The target was interleukin-17C-2 from the pufferfish Takifugu, a member of the IL-17 cytokine family. The site was a largely hydrophobic surface of strands, bordered by loops and short helical stretches.

Target sequence (possibly one domain of the protein): MTISLGSLLLFGERPLCAGGSQCVSEDEANQRLERFHKNRPTPTFTDHQTTCEKVRQLFEDVAPQLKGEHMRQRSVSPWRYRIDHNINRSPADIAMAECLCKGCILEQKETHDYNSVSVTTHIKVLYKNPCPDDPGKYLMKHEYFKVSVGCICVEPKRSS

Starting design, an 82-residue minibinder: MEVKVVSVEAKNAKDALRKLLRELEKLLKEVKGNAQIYLPASFKDKETGDDYFLIMYVYVDGEDGEVEINVHVFRNIPRRRR

Folding the sequences together gives this model.
Amino acid sequence: MTISLGSLLLFGERPLCAGGSQCVSEDEANQRLERFHKNRPTPTFTDHQTTCEKVRQLFEDVAPQLKGEHMRQRSVSPWRYRIDHNINRSPADIAMAECLCKGCILEQKETHDYNSVSVTTHIKVLYKNPCPDDPGKYLMKHEYFKVSVGCICVEPKRSS
Amino acid sequence: MEVKVVSVEAKNAKDALRKLLRELEKLLKEVKGNAQIYLPASFKDKETGDDYFLIMYVYVDGEDGEVEINVHVFRNIPRRRR
Repeated sequence: MTISLGSLLLFGERPLCAGGSQCVSEDEANQRLERFHKNRPTPTFTDHQTTCEKVRQLFEDVAPQLKGEHMRQRSVSPWRYRIDHNINRSPADIAMAECLCKGCILEQKETHDYNSVSVTTHIKVLYKNPCPDDPGKYLMKHEYFKVSVGCICVEPKRSS
Repeated sequence: MEVKVVSVEAKNAKDALRKLLRELEKLLKEVKGNAQIYLPASFKDKETGDDYFLIMYVYVDGEDGEVEINVHVFRNIPRRRR
């Protein structure tokens, strides 16, 4: 969590990064990212700019024949997909669901008697992190990344 | 990374899983690299009338062939009649 970058050159020599892996060159780091997950062109979502209000209005106007193509827009806790981009991670682009409303759409209105909350899972990713005491070198670390996959409508927890 | 979204309407949870697995098989033959595949389904419980969503999320590692499948099932708030 803490990224404390003090003086990089205390002596003419630099220690290896801690954590069981050697610091590697940028070229090797980028090759490891590419081998872990090859990058592909970023997909385009037609609803990436939609809003809670726009989806609420669909509850008034959506024809039955469109029902199955935009299931995320038929939920009372609707969501869109957005791309989380990080050049220092493999995969660099991860699609994630984002809840459109804070409340839920009931009776064609957004009610705050309920909350939209994310449903999440985890995937394994690879990070390229700079070595603190070795400029131009990187430490590669596997981590689990939390991905939102959709939204559900729940009652708020009552505060005591 | 490729991102695919394919949804189905289903009669119940078993029907949803069967349909989604069929769609997943087709998509896995088409995917040539890393992929995220979102496979949502909806169905209604015949006894309660409640609407349910089933979200199958699949992450494909194109290098080693690993496929991670996550399935989430939850009750949507019942929809009002129009």

All structures and binding outcomes here were computed, not measured. Each candidate carried one edit and was compared with the reference, the best design up to that point.

## Candidate 1: E9Y

The binder's strand residue Glu9 formed a salt bridge with target Arg74. Replacing it with tyrosine was predicted to impair binding. The complex could not be modelled reliably, but losing the negative charge opposite Arg74 was a plausible cause.

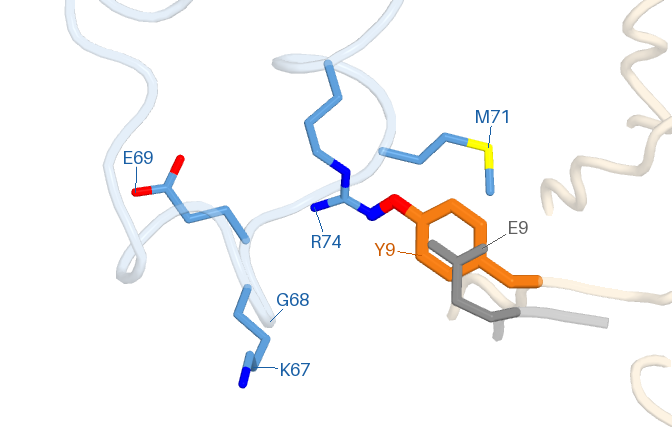
E9Y near target Met71 and Arg74, with the old side chain gray, the new one orange and target residues blue. Here and below, any dashes link polar atoms that lie close in one sampled model; the text counts only contacts that most of the models share.

## Candidate 2: Y57W

Tyr57, on the binder's fourth strand, lay against target Thr121, Ile123 and Val149. With tryptophan there, predicted binding was far weaker. No dependable pose emerged; the larger double ring may not have fitted among these branched side chains.

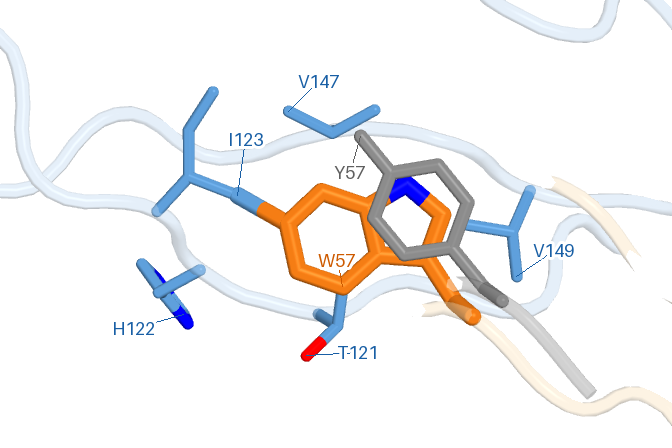
Y57W with target Thr121, Ile123, Val147 and Val149.

## Candidate 3: R80I

Arg80, in the binder's C-terminal tail, had no consistent target contact. Isoleucine in its place was predicted to impair binding severely. The binder's placement became uncertain, and the contacts did not explain why.

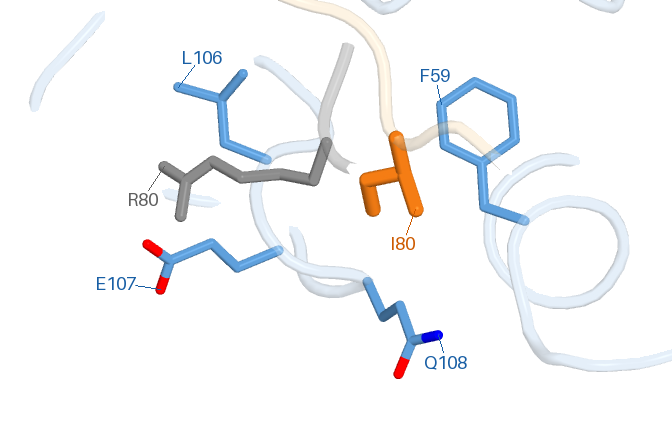
R80I with target Phe59, Leu106, Glu107 and Gln108.

## Candidate 4: D61N

Asp61, on the fourth strand, only grazed target Phe36 and His37. Swapping its carboxylate for an amide was predicted to improve binding, and this candidate became the reference.

Asn61 rested against His37, while binder Asn76 gained contact with target Val76 and a hydrogen bond to its backbone. A neutral group probably sat more easily at this edge, since a charge is costly to strip of water.

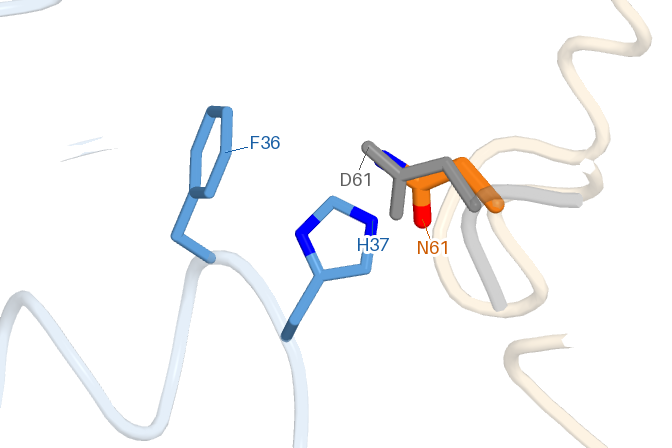
D61N beside target Phe36 and His37.

## Candidate 5: R80M

In the new reference, binder Arg80 brushed target Tyr114 and Glu155. Predicted binding was much weaker with methionine, and the pose was unreliable. Both hydrophobic replacements had removed a positive charge, so attraction to nearby acidic target residues may have mattered even without a firm salt bridge.

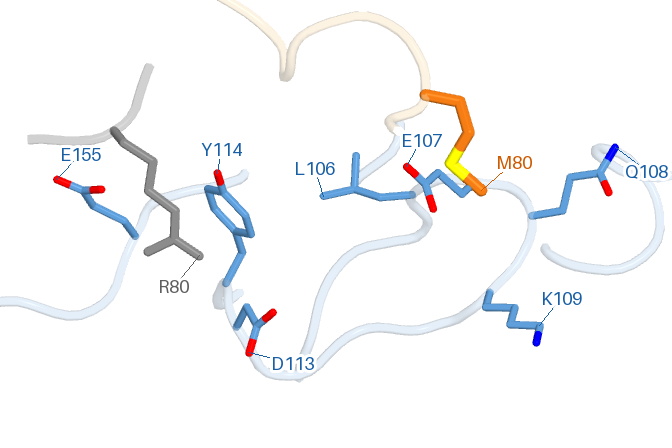
R80M laid onto the earlier design's pose, with target Glu107, Asp113, Tyr114 and Glu155.

## Candidate 6: R81K

The next tail residue, Arg81, had no persistent partner on the target. Lysine preserved its charge but was predicted to impair binding. Lys81 found no lasting partner either, and binder Asn76 no longer nestled against target Val76. How the edit led to that loss was unclear.

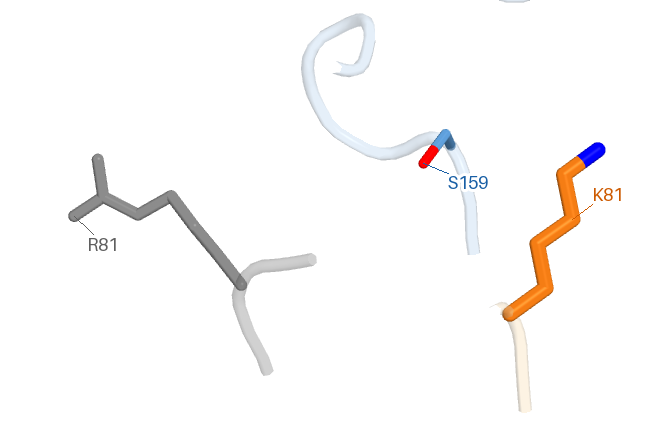
R81K near target Ser159, with the old binder laid onto the new pose.

## Candidate 7: P40A

Pro40, in the binder's third strand, touched target Met71. Alanine gave weaker predicted binding. It still reached Met71, and binder Met1 and Asn34 even gained hydrogen bonds to the target's backbone, so the contacts offered no clear explanation. Proline's ring may have held the local backbone in a useful shape.

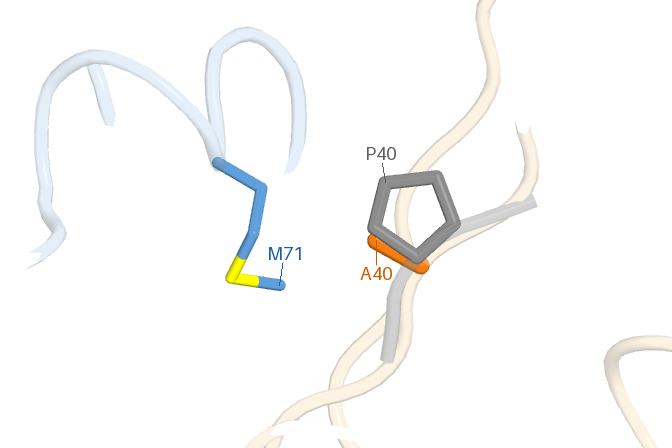
P40A beside target Met71.

## Candidate 8: F74L

Phe74, on the binder's fifth strand, leaned on target Ile152. Predicted binding was weaker with leucine, and no trustworthy pose was obtained. Although still hydrophobic, the smaller side chain may have covered Ile152 less well.

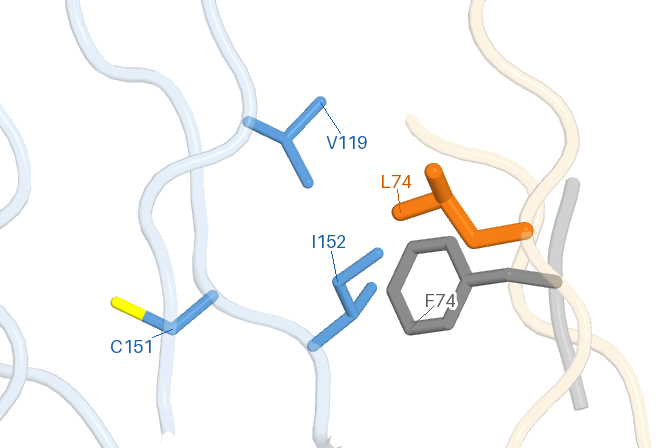
F74L with target Val119, Cys151 and Ile152.

## Candidate 9: A41L

Ala41, on the third strand, made only glancing contact with target Met71. Enlarging it to leucine was predicted to impair binding greatly. The modelled arrangement was doubtful, but the added bulk may have crowded the interface or the binder's own fold.

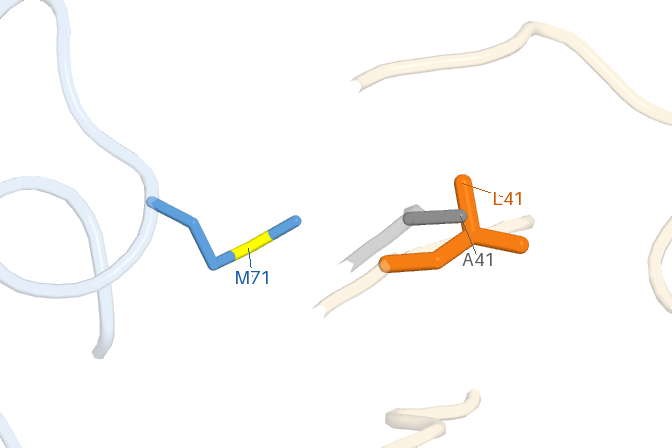
A41L near target Met71.

## Candidate 10: F74M

This edit put flexible methionine in place of the binder's Phe74, the ring against target Ile152. It was predicted to impair binding and left the pose uncertain. Together with the leucine result, this suggested that the position benefited from a flat aromatic surface beyond simple hydrophobicity.

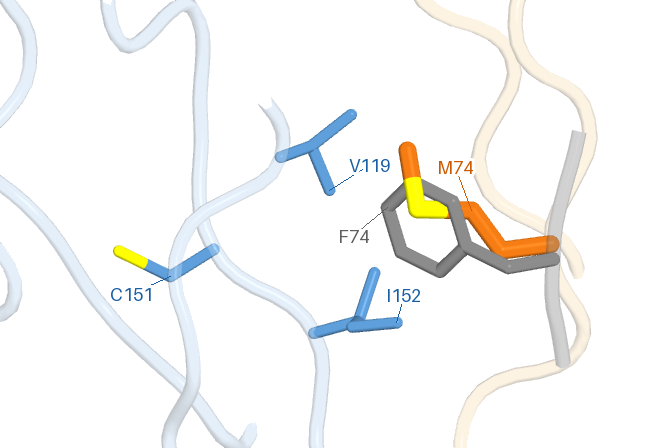
F74M with target Val119, Cys151 and Ile152.

## Candidate 11: A41V

Binder Ala41, at the fringe of target Met71, was changed to valine. Predicted binding was far weaker, with no credible pose. Valine adds only two carbons and generally suits strands, so lack of room was the simplest reading of both edits here.

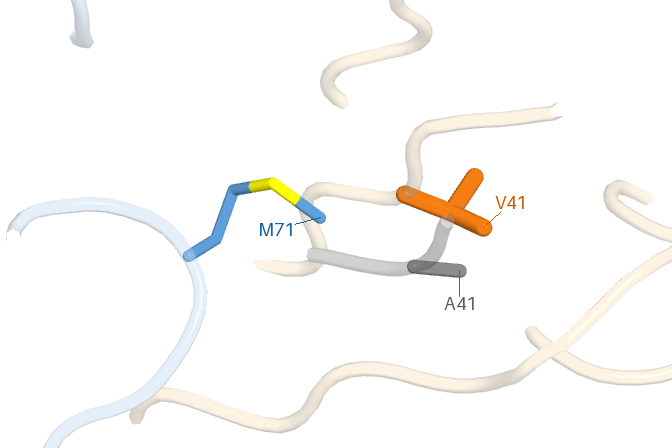
A41V near target Met71.

## Candidate 12: E9Q

Glutamine replaced binder Glu9, the salt-bridge partner of target Arg74, keeping its size but removing its charge. The edit was predicted to impair binding sharply, and the binder could not be placed with confidence. Both neutral replacements thus pointed to the charge as important, though why tyrosine cost less remained unexplained.

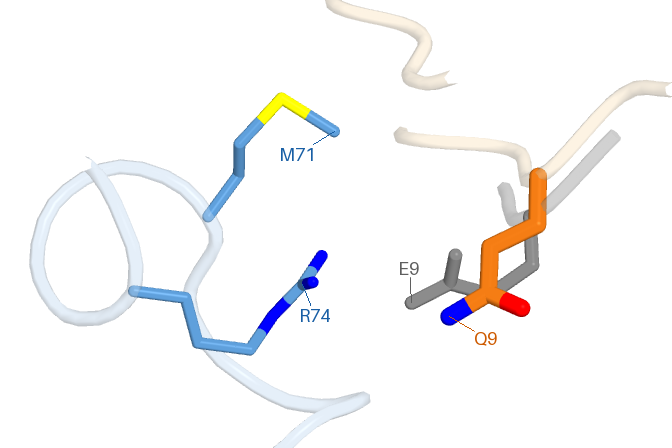
E9Q with target Met71 and Arg74.

## Candidate 13: S7D

Ser7, in a binder loop, sat against target Met71. With aspartate, predicted binding was far stronger, and the edit joined D61N in the reference.

Asp7 kept the Met71 contact and added a hydrogen bond to that residue's backbone. Carboxylates are good acceptors for backbone NH groups, and this anchor probably outweighed the loss of a hydrogen bond between binder Tyr59 and target His37.

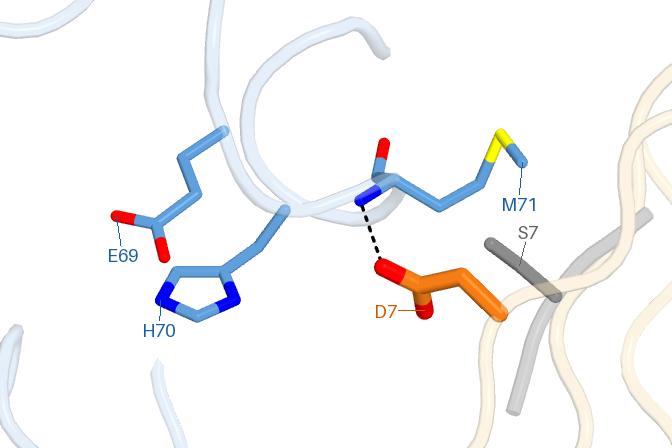
S7D with target Glu69, His70 and Met71.

## Candidate 14: Y38F

Tyr38, on the binder's third strand, touched target Tyr81 and Val149 and hydrogen-bonded to the backbone of Ala95. Removing its hydroxyl was predicted to improve binding, and this edit was also carried forward.

Phe38 gave up the hydrogen bond but fitted against all three residues. Elsewhere, binder Tyr57 reached target Val147 and binder Glu63 formed a salt bridge with target Arg32, while binder Asn34 lost hold of target His37. A plain ring probably settled better into this mostly nonpolar patch.

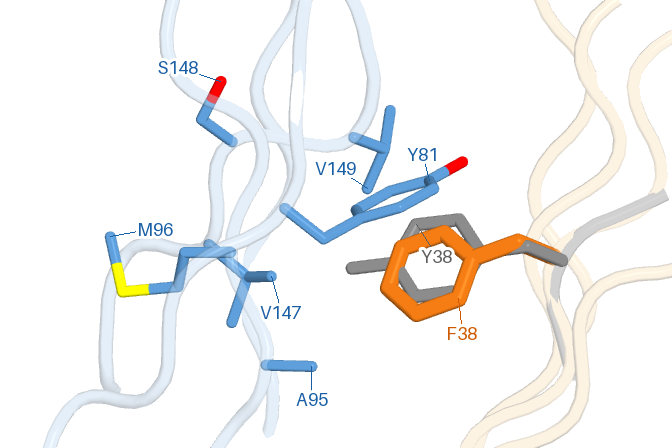
Y38F with target Tyr81, Ala95 and Val149.

## Candidate 15: I55F

Ile55, on the binder's fourth strand, contacted target Trp79 and Val149. Phenylalanine there resulted in weaker predicted binding.

The ring kept both partners and also reached target Val119, Gly150 and Ile152, but the binder shifted. Despite some gains elsewhere, binder Glu63 lost target Arg32 and Phe36, and binder Asn76 lost its hydrogen bond to target Val76. Extra bulk in the center apparently came at the expense of the edges.

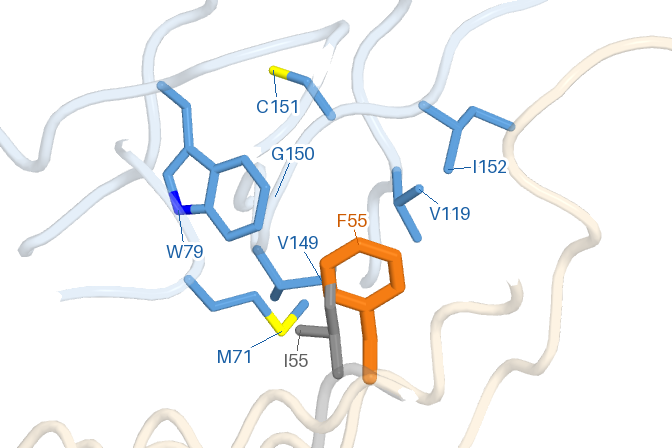
I55F with target Trp79, Val119, Val149 and Ile152.

## What the predictions favored

The best design was candidate 14, carrying S7D+Y38F+D61N. Its interface was modelled confidently, and its predicted binding was far stronger than the starting design's.

Final sequence: MEVKVVDVEAKNAKDALRKLLRELEKLLKEVKGNAQIFLPASFKDKETGDDYFLIMYVYVNGEDGEVEINVHVFRNIPRRRR

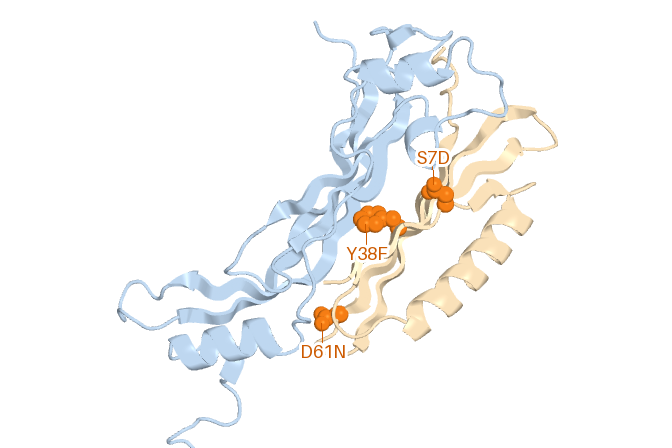
The final complex, with the target pale blue, the binder pale orange and side chains that differ from the start as orange spheres.

The predictions favored a closely fitted hydrophobic center on the target's strands: binder Phe38 against Tyr81, Ala95 and Val149, Ile55 against Trp79, Tyr57 against Thr121 and Ile123, and aromatic Phe74 against Ile152. Around target Met71 and Arg74, they favored acidic binder residues at 7 and 9, proline at 40 and a small alanine at 41.

At the edges, they preferred neutral asparagine at binder position 61 and arginines at 80 and 81, the latter forming a salt bridge with target Glu155 in the final model. They disfavored added bulk at 41, 55 or 57, loss of the ring at 74, and removal of the charge at 9 or 80.